User: How does a binder grip a surface that mixes exposed strand backbone, hydrophobic patches and charged side chains? My target is a bacterial thioesterase, and I have a 93-residue minibinder.

Target sequence: MYQHVHSSRYMDYVLAARFDQMERCYKMPMADFQQQGYGWFMATAQMNFKRPLGLGDRFIVRTWIEKFTLIGVMVQFQIVRILDNKLSCDGWFDYVMVSMETSRAVRLPADIRAKYEI

Starting binder: GSDFITYPIALPPVKTEDGKLIDEIILVIRKPKSGKIPSREEFEKDAEVILEMLIKRVGKDKKEEIKKIIEENAKRAPEWAKELYEILRKRLQ

Folding the sequences together gives this model.
């Protein structure tokens, strides 16, 4: 009977939000990276679950790049419930750019870094 | 089923004093499309929340910018969610 979102779903929401933001806000859809032979790999993530999300809940996902690394980005995020403006979940993840051919990390290209730093 | 679906509305990034760009989206959790489509009443409530958030973030005097955000999000909307964007367009007028 209990209609809570399972913890396994929260990162799906964060990543869906981040990929949509990449496309809409930065004009860098995932397909463009794939056409160049690159993919993004989540190397490490930390999530703090403070308050549940339920059926019908409306929430905001906030994300931002906290810092660039040589081979990727560290992204921080928050999920905030709209009804009461309380934090549901926060955390961070490291994304590493990898060559799809070799599966090895690659140096983040300067032109890509420049697009995020505006 | 108990699976959830969402439809995002991407908001313009907010720049902090230290130069970070904070990206936000609004997600609405719904039951799977195969189960049920939101009612008109549910779409009206969702549209009210989304429009209020857009006005707060973009500015009350910037209707054309808000309209652009709605149209950009509508292009990627799943078929079951199209009624939401129709309501958003109407309420913005």
């Amino acid at each position: 009977m209990y209609q809570h979102v399972h913890s396994s779903r929260y990162m799906d929401y964060v990543l869906a939000a981040r990929f949509d933001q990449m496309e809409r806000c930065y004009k860098m859809p995932m397909a463009d990276f794939q056409q160049q032979g690159y993919g993004w790999f989540m190397a490490t993530a930390q999530m703090n679950f403070k308050r549940p999300l339920g059926l019908g809940d409306r929430f905001i996902v906030r994300t931002w790049i906290e810092k660039f690394t040589l081979i990727g980005v560290m992204v921080q995020f928050q999920i905030v419930r709209i009804l009461d403006n309380k934090l549901s979940c926060d955390g961070w993840f490291d994304y590493v750019m990898v060559s799809m051919e070799t599966s090895r990390a690659v140096r983040l290209p300067a032109d890509i870094r420049a697009k995020y730093e505006i | 089923g108990s699976d959830f679906i969402t439809y995002p509305i991407a908001l313009p990034p907010v720049k902090t004093e230290d130069g970070k760009l904070i990206d936000e989206i609004i997600l609405v959790i719904r039951k799977p499309k195969s189960g049920k489509i939101p009612s008109r009443e549910e779409f009206e409530k969702d549209a009210e929340v989304i429009l209020e958030m857009l006005i707060k973030r973009v500015g009350k005097d910037k209707k054309e910018e808000i309209k652009k955000i709605i149209e950009e999000n509508a292009k990627r909307a799943p078929e079951w969610a199209k009624e939401l964007y129709e309501i958003l367009r109407k309420r913005l007028q």

Reply: It has to satisfy backbone hydrogen bonds, cover nonpolar groups and accommodate charges all at once. Here the binder's third strand pairs with the target strand running from D57 to T63, its side chains reaching neighboring strands and a helix. All structures and binding effects here are predictions, not measurements.

User: Binder I22 rests against target R62 and W64. What does I22Y do?

Reply: Predicted binding is about the same, so the starting design remains the incumbent, the best so far. Tyrosine keeps W64 but loses R62, and the ring offers no evident advantage.

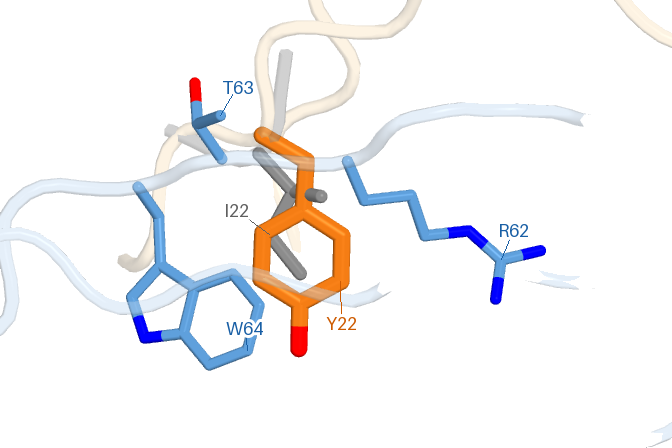
Binder I22Y near target R62, T63 and W64, with the old side chain gray, the new one orange and target residues blue. Only one of the repeated predictions is pictured each time, with dashes for its possible hydrogen bonds; the text follows the consensus of the predictions, so the two can differ.

User: And I5L, in the binder's first strand, where isoleucine has no steady target contact?

Reply: This variant is predicted to bind more tightly and becomes the incumbent. Leucine makes no steady contact either, so the effect is probably indirect. Binder L11 gains a backbone hydrogen bond to target R24, and binder D23 switches its salt bridge from target R18 to R24, while also approaching target D20.

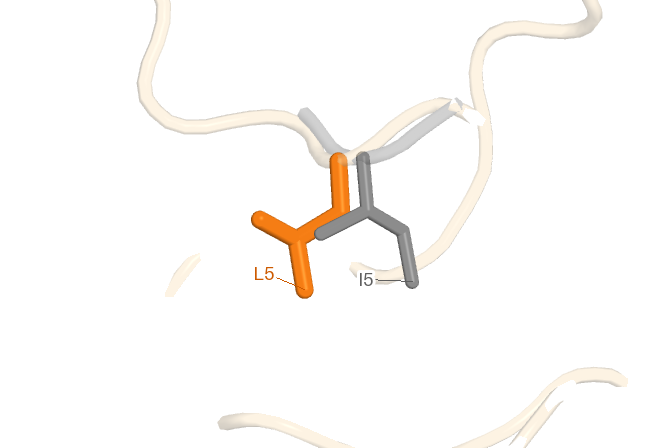
Binder I5L, with no target residue close enough to draw.

User: Binder L27 touches target Y13, F59 and V61 and pairs with the F59 backbone. What about L27I?

Reply: The calculation shows no real preference, and leucine stays for now. Isoleucine keeps those contacts, suggesting that either shape fits this hydrophobic patch.

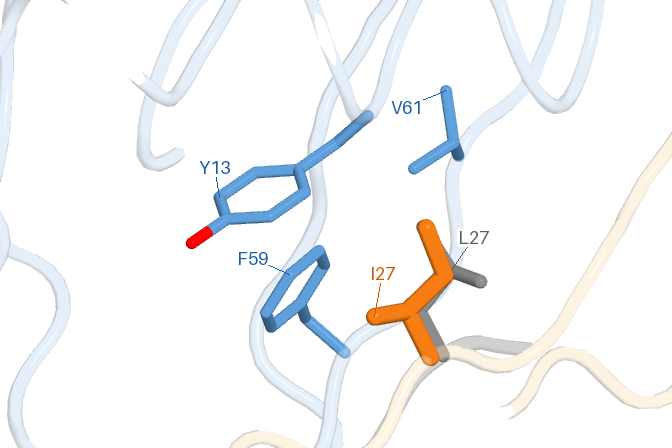
Binder L27I beside target Y13, F59 and V61.

User: Suppose I26M and I29R come together. Binder I26 touches target I82, while I29 covers target L53, G54, L55 and F59 and pairs with the G56 and D57 backbone.

Reply: The modelled interface deteriorates, and both are dropped. Methionine still reaches I82, but arginine keeps only L55 and F59, the backbone bonds disappear, and the binder shifts. A charge on this nonpolar patch is the likelier culprit, though neither mutation is tested alone.

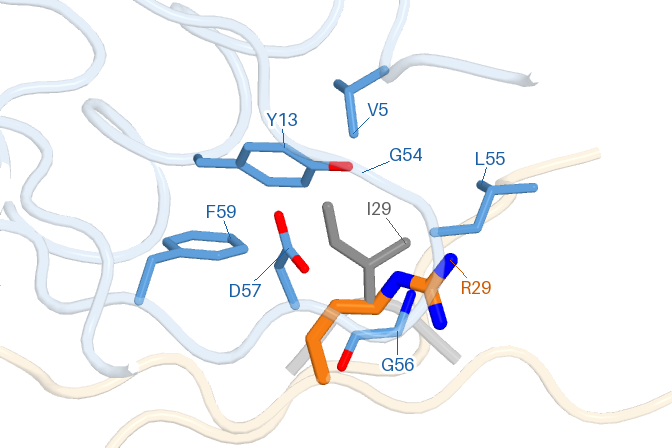
Binder I29R with target V5, Y13, G54, L55, G56, D57 and F59.

User: Does P32S matter? That binder loop proline has no steady target contact.

Reply: It is expected to make little difference, so the incumbent stands. Serine finds no partner either, and a few contacts lapse elsewhere without apparent cost.

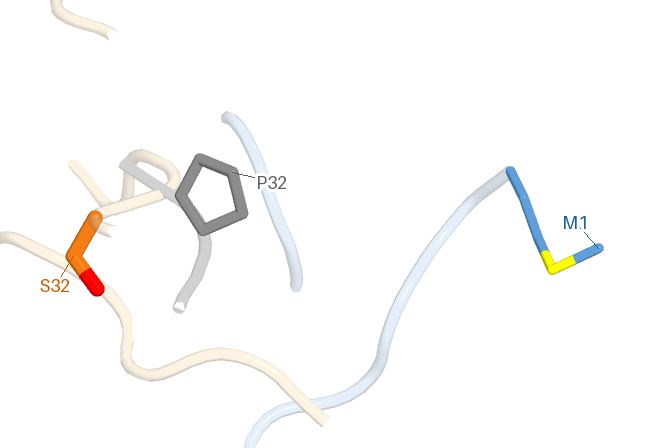
Binder P32S near target M1.

User: What about I26V with V49T? Both binder residues touch target I82, and V49, in the first helix, also meets target R58.

Reply: The pair is disfavored by the calculation and set aside. Valine at 26 has no steady contact, and threonine only grazes R58. Shortening one side chain and making the other polar probably leaves I82 less covered.

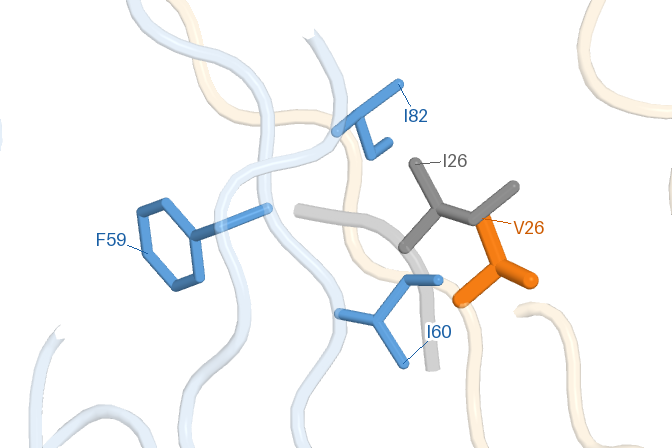
Binder I26V near target F59, I60 and I82.

User: How do K15R, D23N and L27I fare together? Binder K15 has no steady contact, and L27 sits on its hydrophobic patch. D23 touches target Q21, bridges to R24, pairs with T63 and lies near D20.

Reply: Predicted to bind better, this variant takes over with all three mutations. R15 hydrogen-bonds to the target I118 backbone, and I27 keeps leucine's contacts. N23 retains Q21 and T63, touches C25, and hydrogen-bonds to D20, R24 and the A17 backbone. A neutral amide can donate and accept hydrogen bonds, which plausibly suits these oppositely charged neighbors. L27I alone was neutral earlier, but the other two cannot be separated.

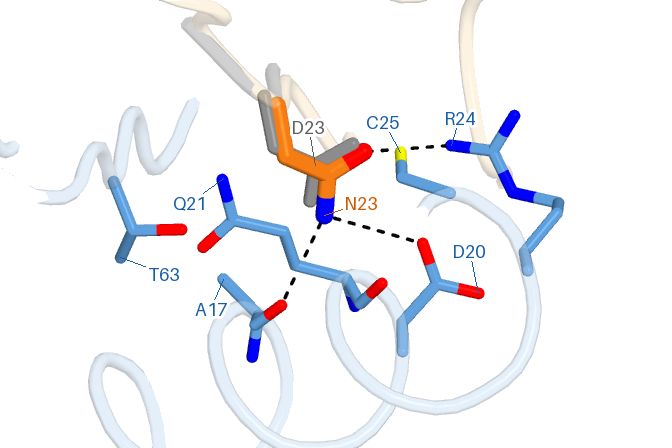
Binder D23N among target A17, D20, Q21, R24, C25 and T63.

User: Take N23D, R30K and K31E. Binder N23 holds that network, R30 lies near target R58, and K31 touches target L55.

Reply: These are expected to hurt, and none is kept. Aspartate regains the R24 salt bridge but loses A17, D20 and C25. K30 still faces a like charge, and E31 barely reaches L55. This fits a preference for the amide at 23 without isolating it.

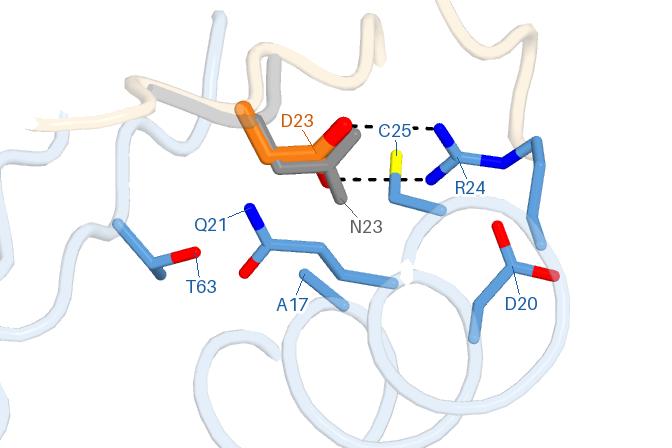
Binder N23D among target A17, D20, Q21, R24, C25 and T63.

User: What of L21R with R76L? Binder L21 rests on target Y26 and bonds through its backbone to Q21. R76, in the second helix, bridges to target D20 near R24.

Reply: The variant is predicted to bind more weakly, leaving the incumbent in place. R21 bonds to the target C25 backbone but gives up leucine's contacts. L76 touches target E23 and R24 and makes a backbone bond to R24, but forfeits the salt bridge. Either loss could outweigh the gains.

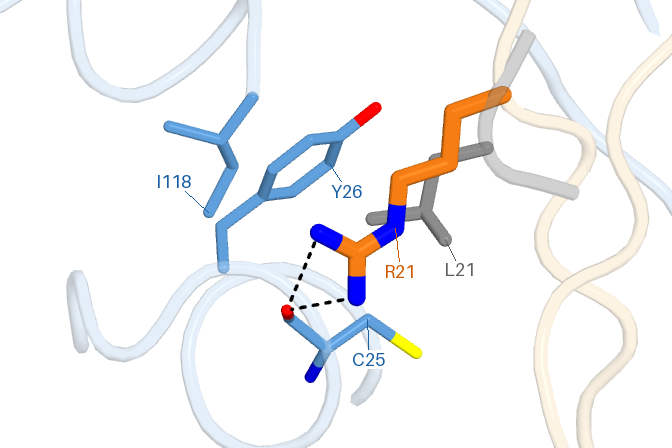
Binder L21R near target C25, Y26 and I118.

User: Consider G1S, A10S and M53V. Binder G1 grazes target R9, A10 touches R24, and M53 covers I60 and I82.

Reply: The modelled interface improves, and all three enter the incumbent. S10 keeps R24 and adds a hydrogen bond to target D20, although binder R76 loses its bridge there. S1 has no steady contact, and V53 keeps only I82. The hydroxyl at 10 is a plausible contributor, but it is not tested alone.

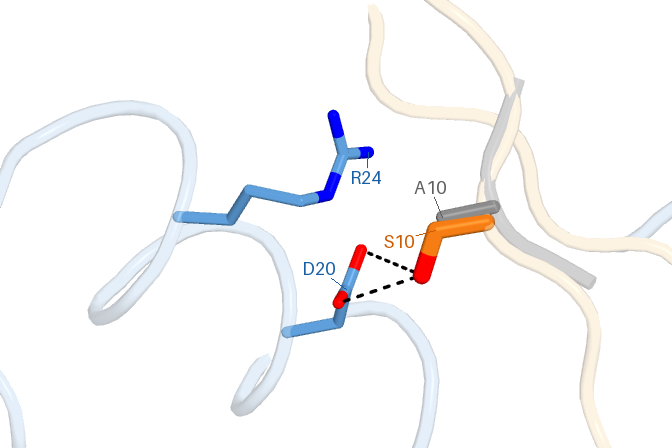
Binder A10S beside target D20 and R24.

User: And V28S with K31R? Binder V28 leans on target R58, while K31 now just brushes L55.

Reply: The calculation favors this pair, so both carry forward. S28 barely touches target D57 and R58, and R31 still only brushes L55, which explains little. Elsewhere, binder F4 gains target H4 and the R76 bridge to target D20 returns, so the benefit may be indirect.

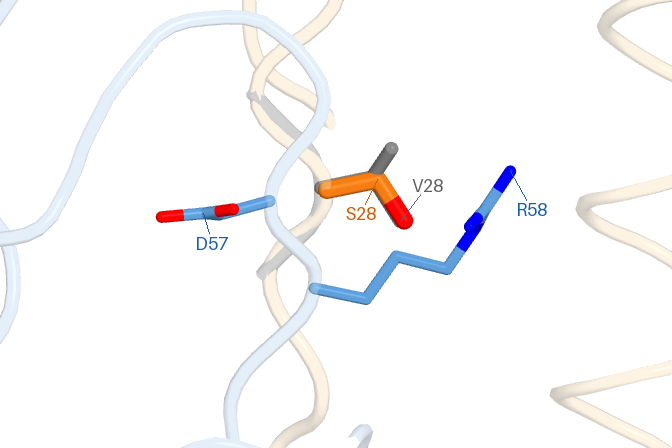
Binder V28S beside target D57 and R58.

User: Binder S10 bonds to target D20 and touches R24. What happens with S10W?

Reply: Tryptophan is expected to hurt, and serine stays. The ring lies against D20 without the hydrogen bond and loses R24. This charged spot seems to suit a small polar group better than a bulky aromatic.

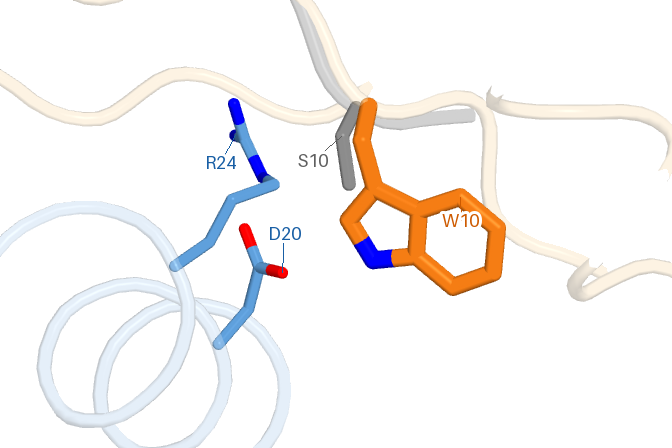
Binder S10W beside target D20 and R24.

User: How about S1G with R57E? Binder S1 has no steady contact, and binder R57 sits near target R62.

Reply: This variant is predicted to bind far worse and is discarded. G1 grazes target R9, E57 finds no partner, and binder F4 loses target H4. The contacts do not explain so large a drop, especially as a like-charge pairing disappears. Earlier incumbents carried glycine, which casts suspicion on R57E without proving it responsible.

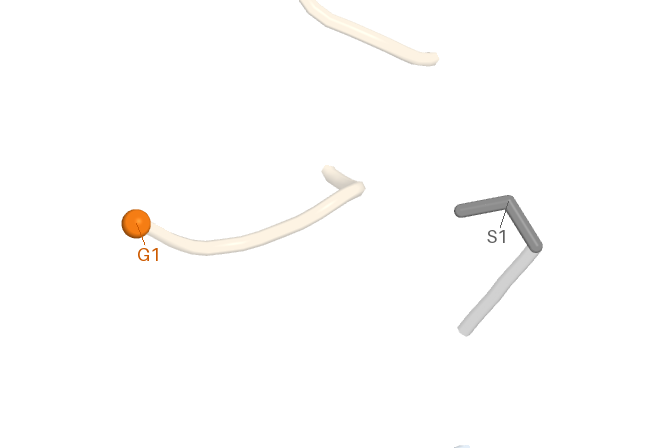
Binder S1G, with the old binder laid onto the new pose and no target residue close enough to draw.

User: What follows from L5I and I27T? Binder L5 has no steady contact, while I27 covers target Y13, F59 and V61.

Reply: The modelled interface deteriorates, so neither is retained. I5 has no steady contact either. Threonine keeps its F59 packing and backbone bond but loses Y13 and V61, probably being too small and polar. Reversing the earlier I5L gain may also contribute.

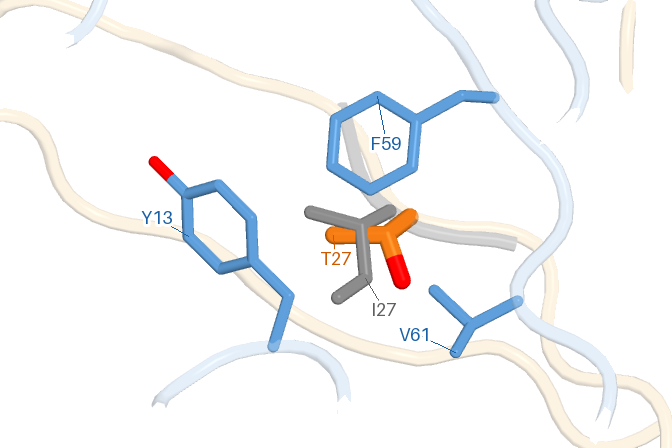
Binder I27T beside target Y13, F59 and V61.

User: Binder L21 now touches target C25 and Y26, with its backbone bonded to Q21. What does L21A do?

Reply: Alanine is disfavored by the calculation, and leucine remains. The backbone bond survives while both side-chain contacts vanish, suggesting that leucine's nonpolar reach matters.

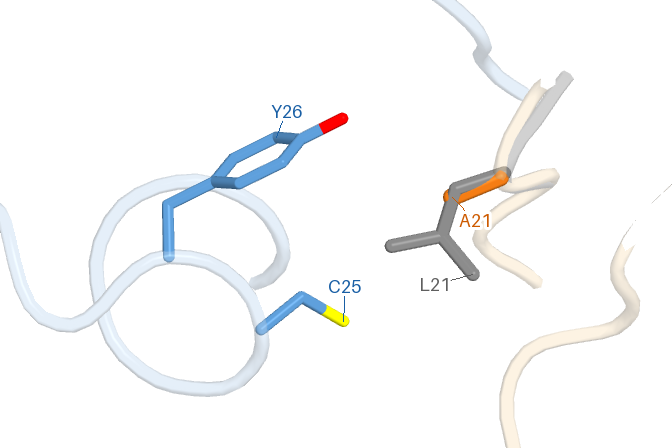
Binder L21A near target C25 and Y26.

User: And S2R with I27F? Binder S2 grazes target R9, and I27 occupies the Y13, F59 and V61 patch.

Reply: Binding is predicted to be weaker, so the incumbent holds. R2 still grazes R9 and F27 keeps the patch, but binder I25 loses its packing against target A16 and V61. The ring may crowd its neighbor, though the added charge near R9 could also matter.

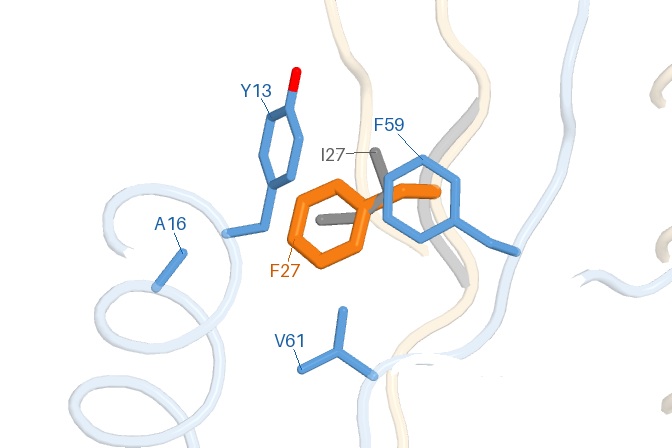
Binder I27F with target Y13, A16, F59 and V61.

User: What about S1N, R15I and L21M? Binder S1 has no steady contact, R15 bonds to the target I118 backbone, and L21 touches Q21, C25 and Y26.

Reply: Together they are expected to hurt and are not adopted. N1 finds no partner and M21 preserves leucine's contacts, while I15 loses the I118 bond. That loss is the most visible explanation, though it is not isolated.

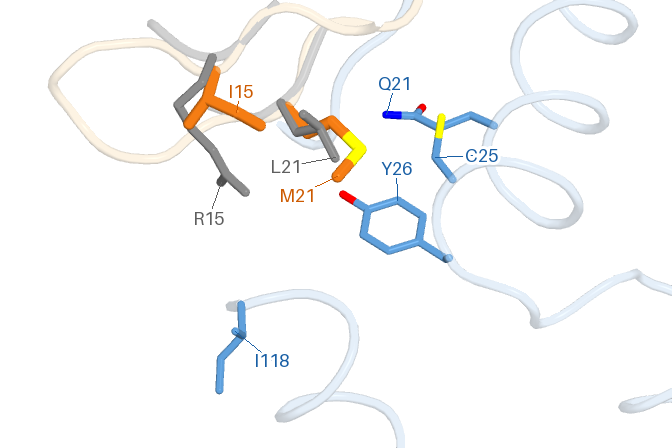
Binder L21M and R15I with target Q21, C25, Y26 and I118.

User: Which design comes out best, and what does this target want?

Reply: The best carries G1S, I5L, A10S, K15R, D23N, L27I, V28S, K31R and M53V. It is predicted to bind far more tightly than the start, with a confidently modelled interface.

Final binder: SSDFLTYPISLPPVRTEDGKLINEIIISIRRPKSGKIPSREEFEKDAEVILEVLIKRVGKDKKEEIKKIIEENAKRAPEWAKELYEILRKRLQ

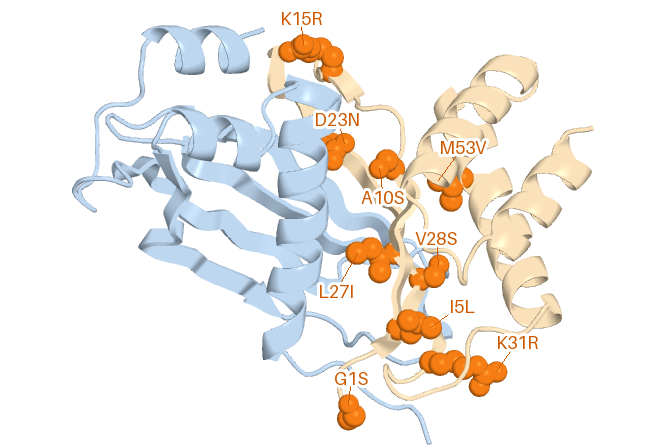
The final complex, with the target pale blue, the binder pale orange and side chains that differ from the start as orange spheres.

The predictions favor a binder strand whose positions 23, 25, 27 and 29 pair with the target backbone from T63 to G56. They favor medium aliphatic side chains at binder 21 against target C25 and Y26, at 27 against Y13, F59 and V61, and at 29 against L55 and F59, with nonpolar cover for target I82 from binder 26 and 49.

Around target D20 and R24, the favored designs use neutral hydrogen-bonding groups, S10 and N23, alongside the binder R76 salt bridge. They also have binder R15 reaching the target I118 backbone and leucine at binder 5, despite its lack of direct contact.

The calculations argue against tryptophan at binder 10 and alanine at 21. Less certainly, since these came with other mutations, they discourage aspartate at 23, threonine or phenylalanine at 27, arginine at 29 and glutamate at 57.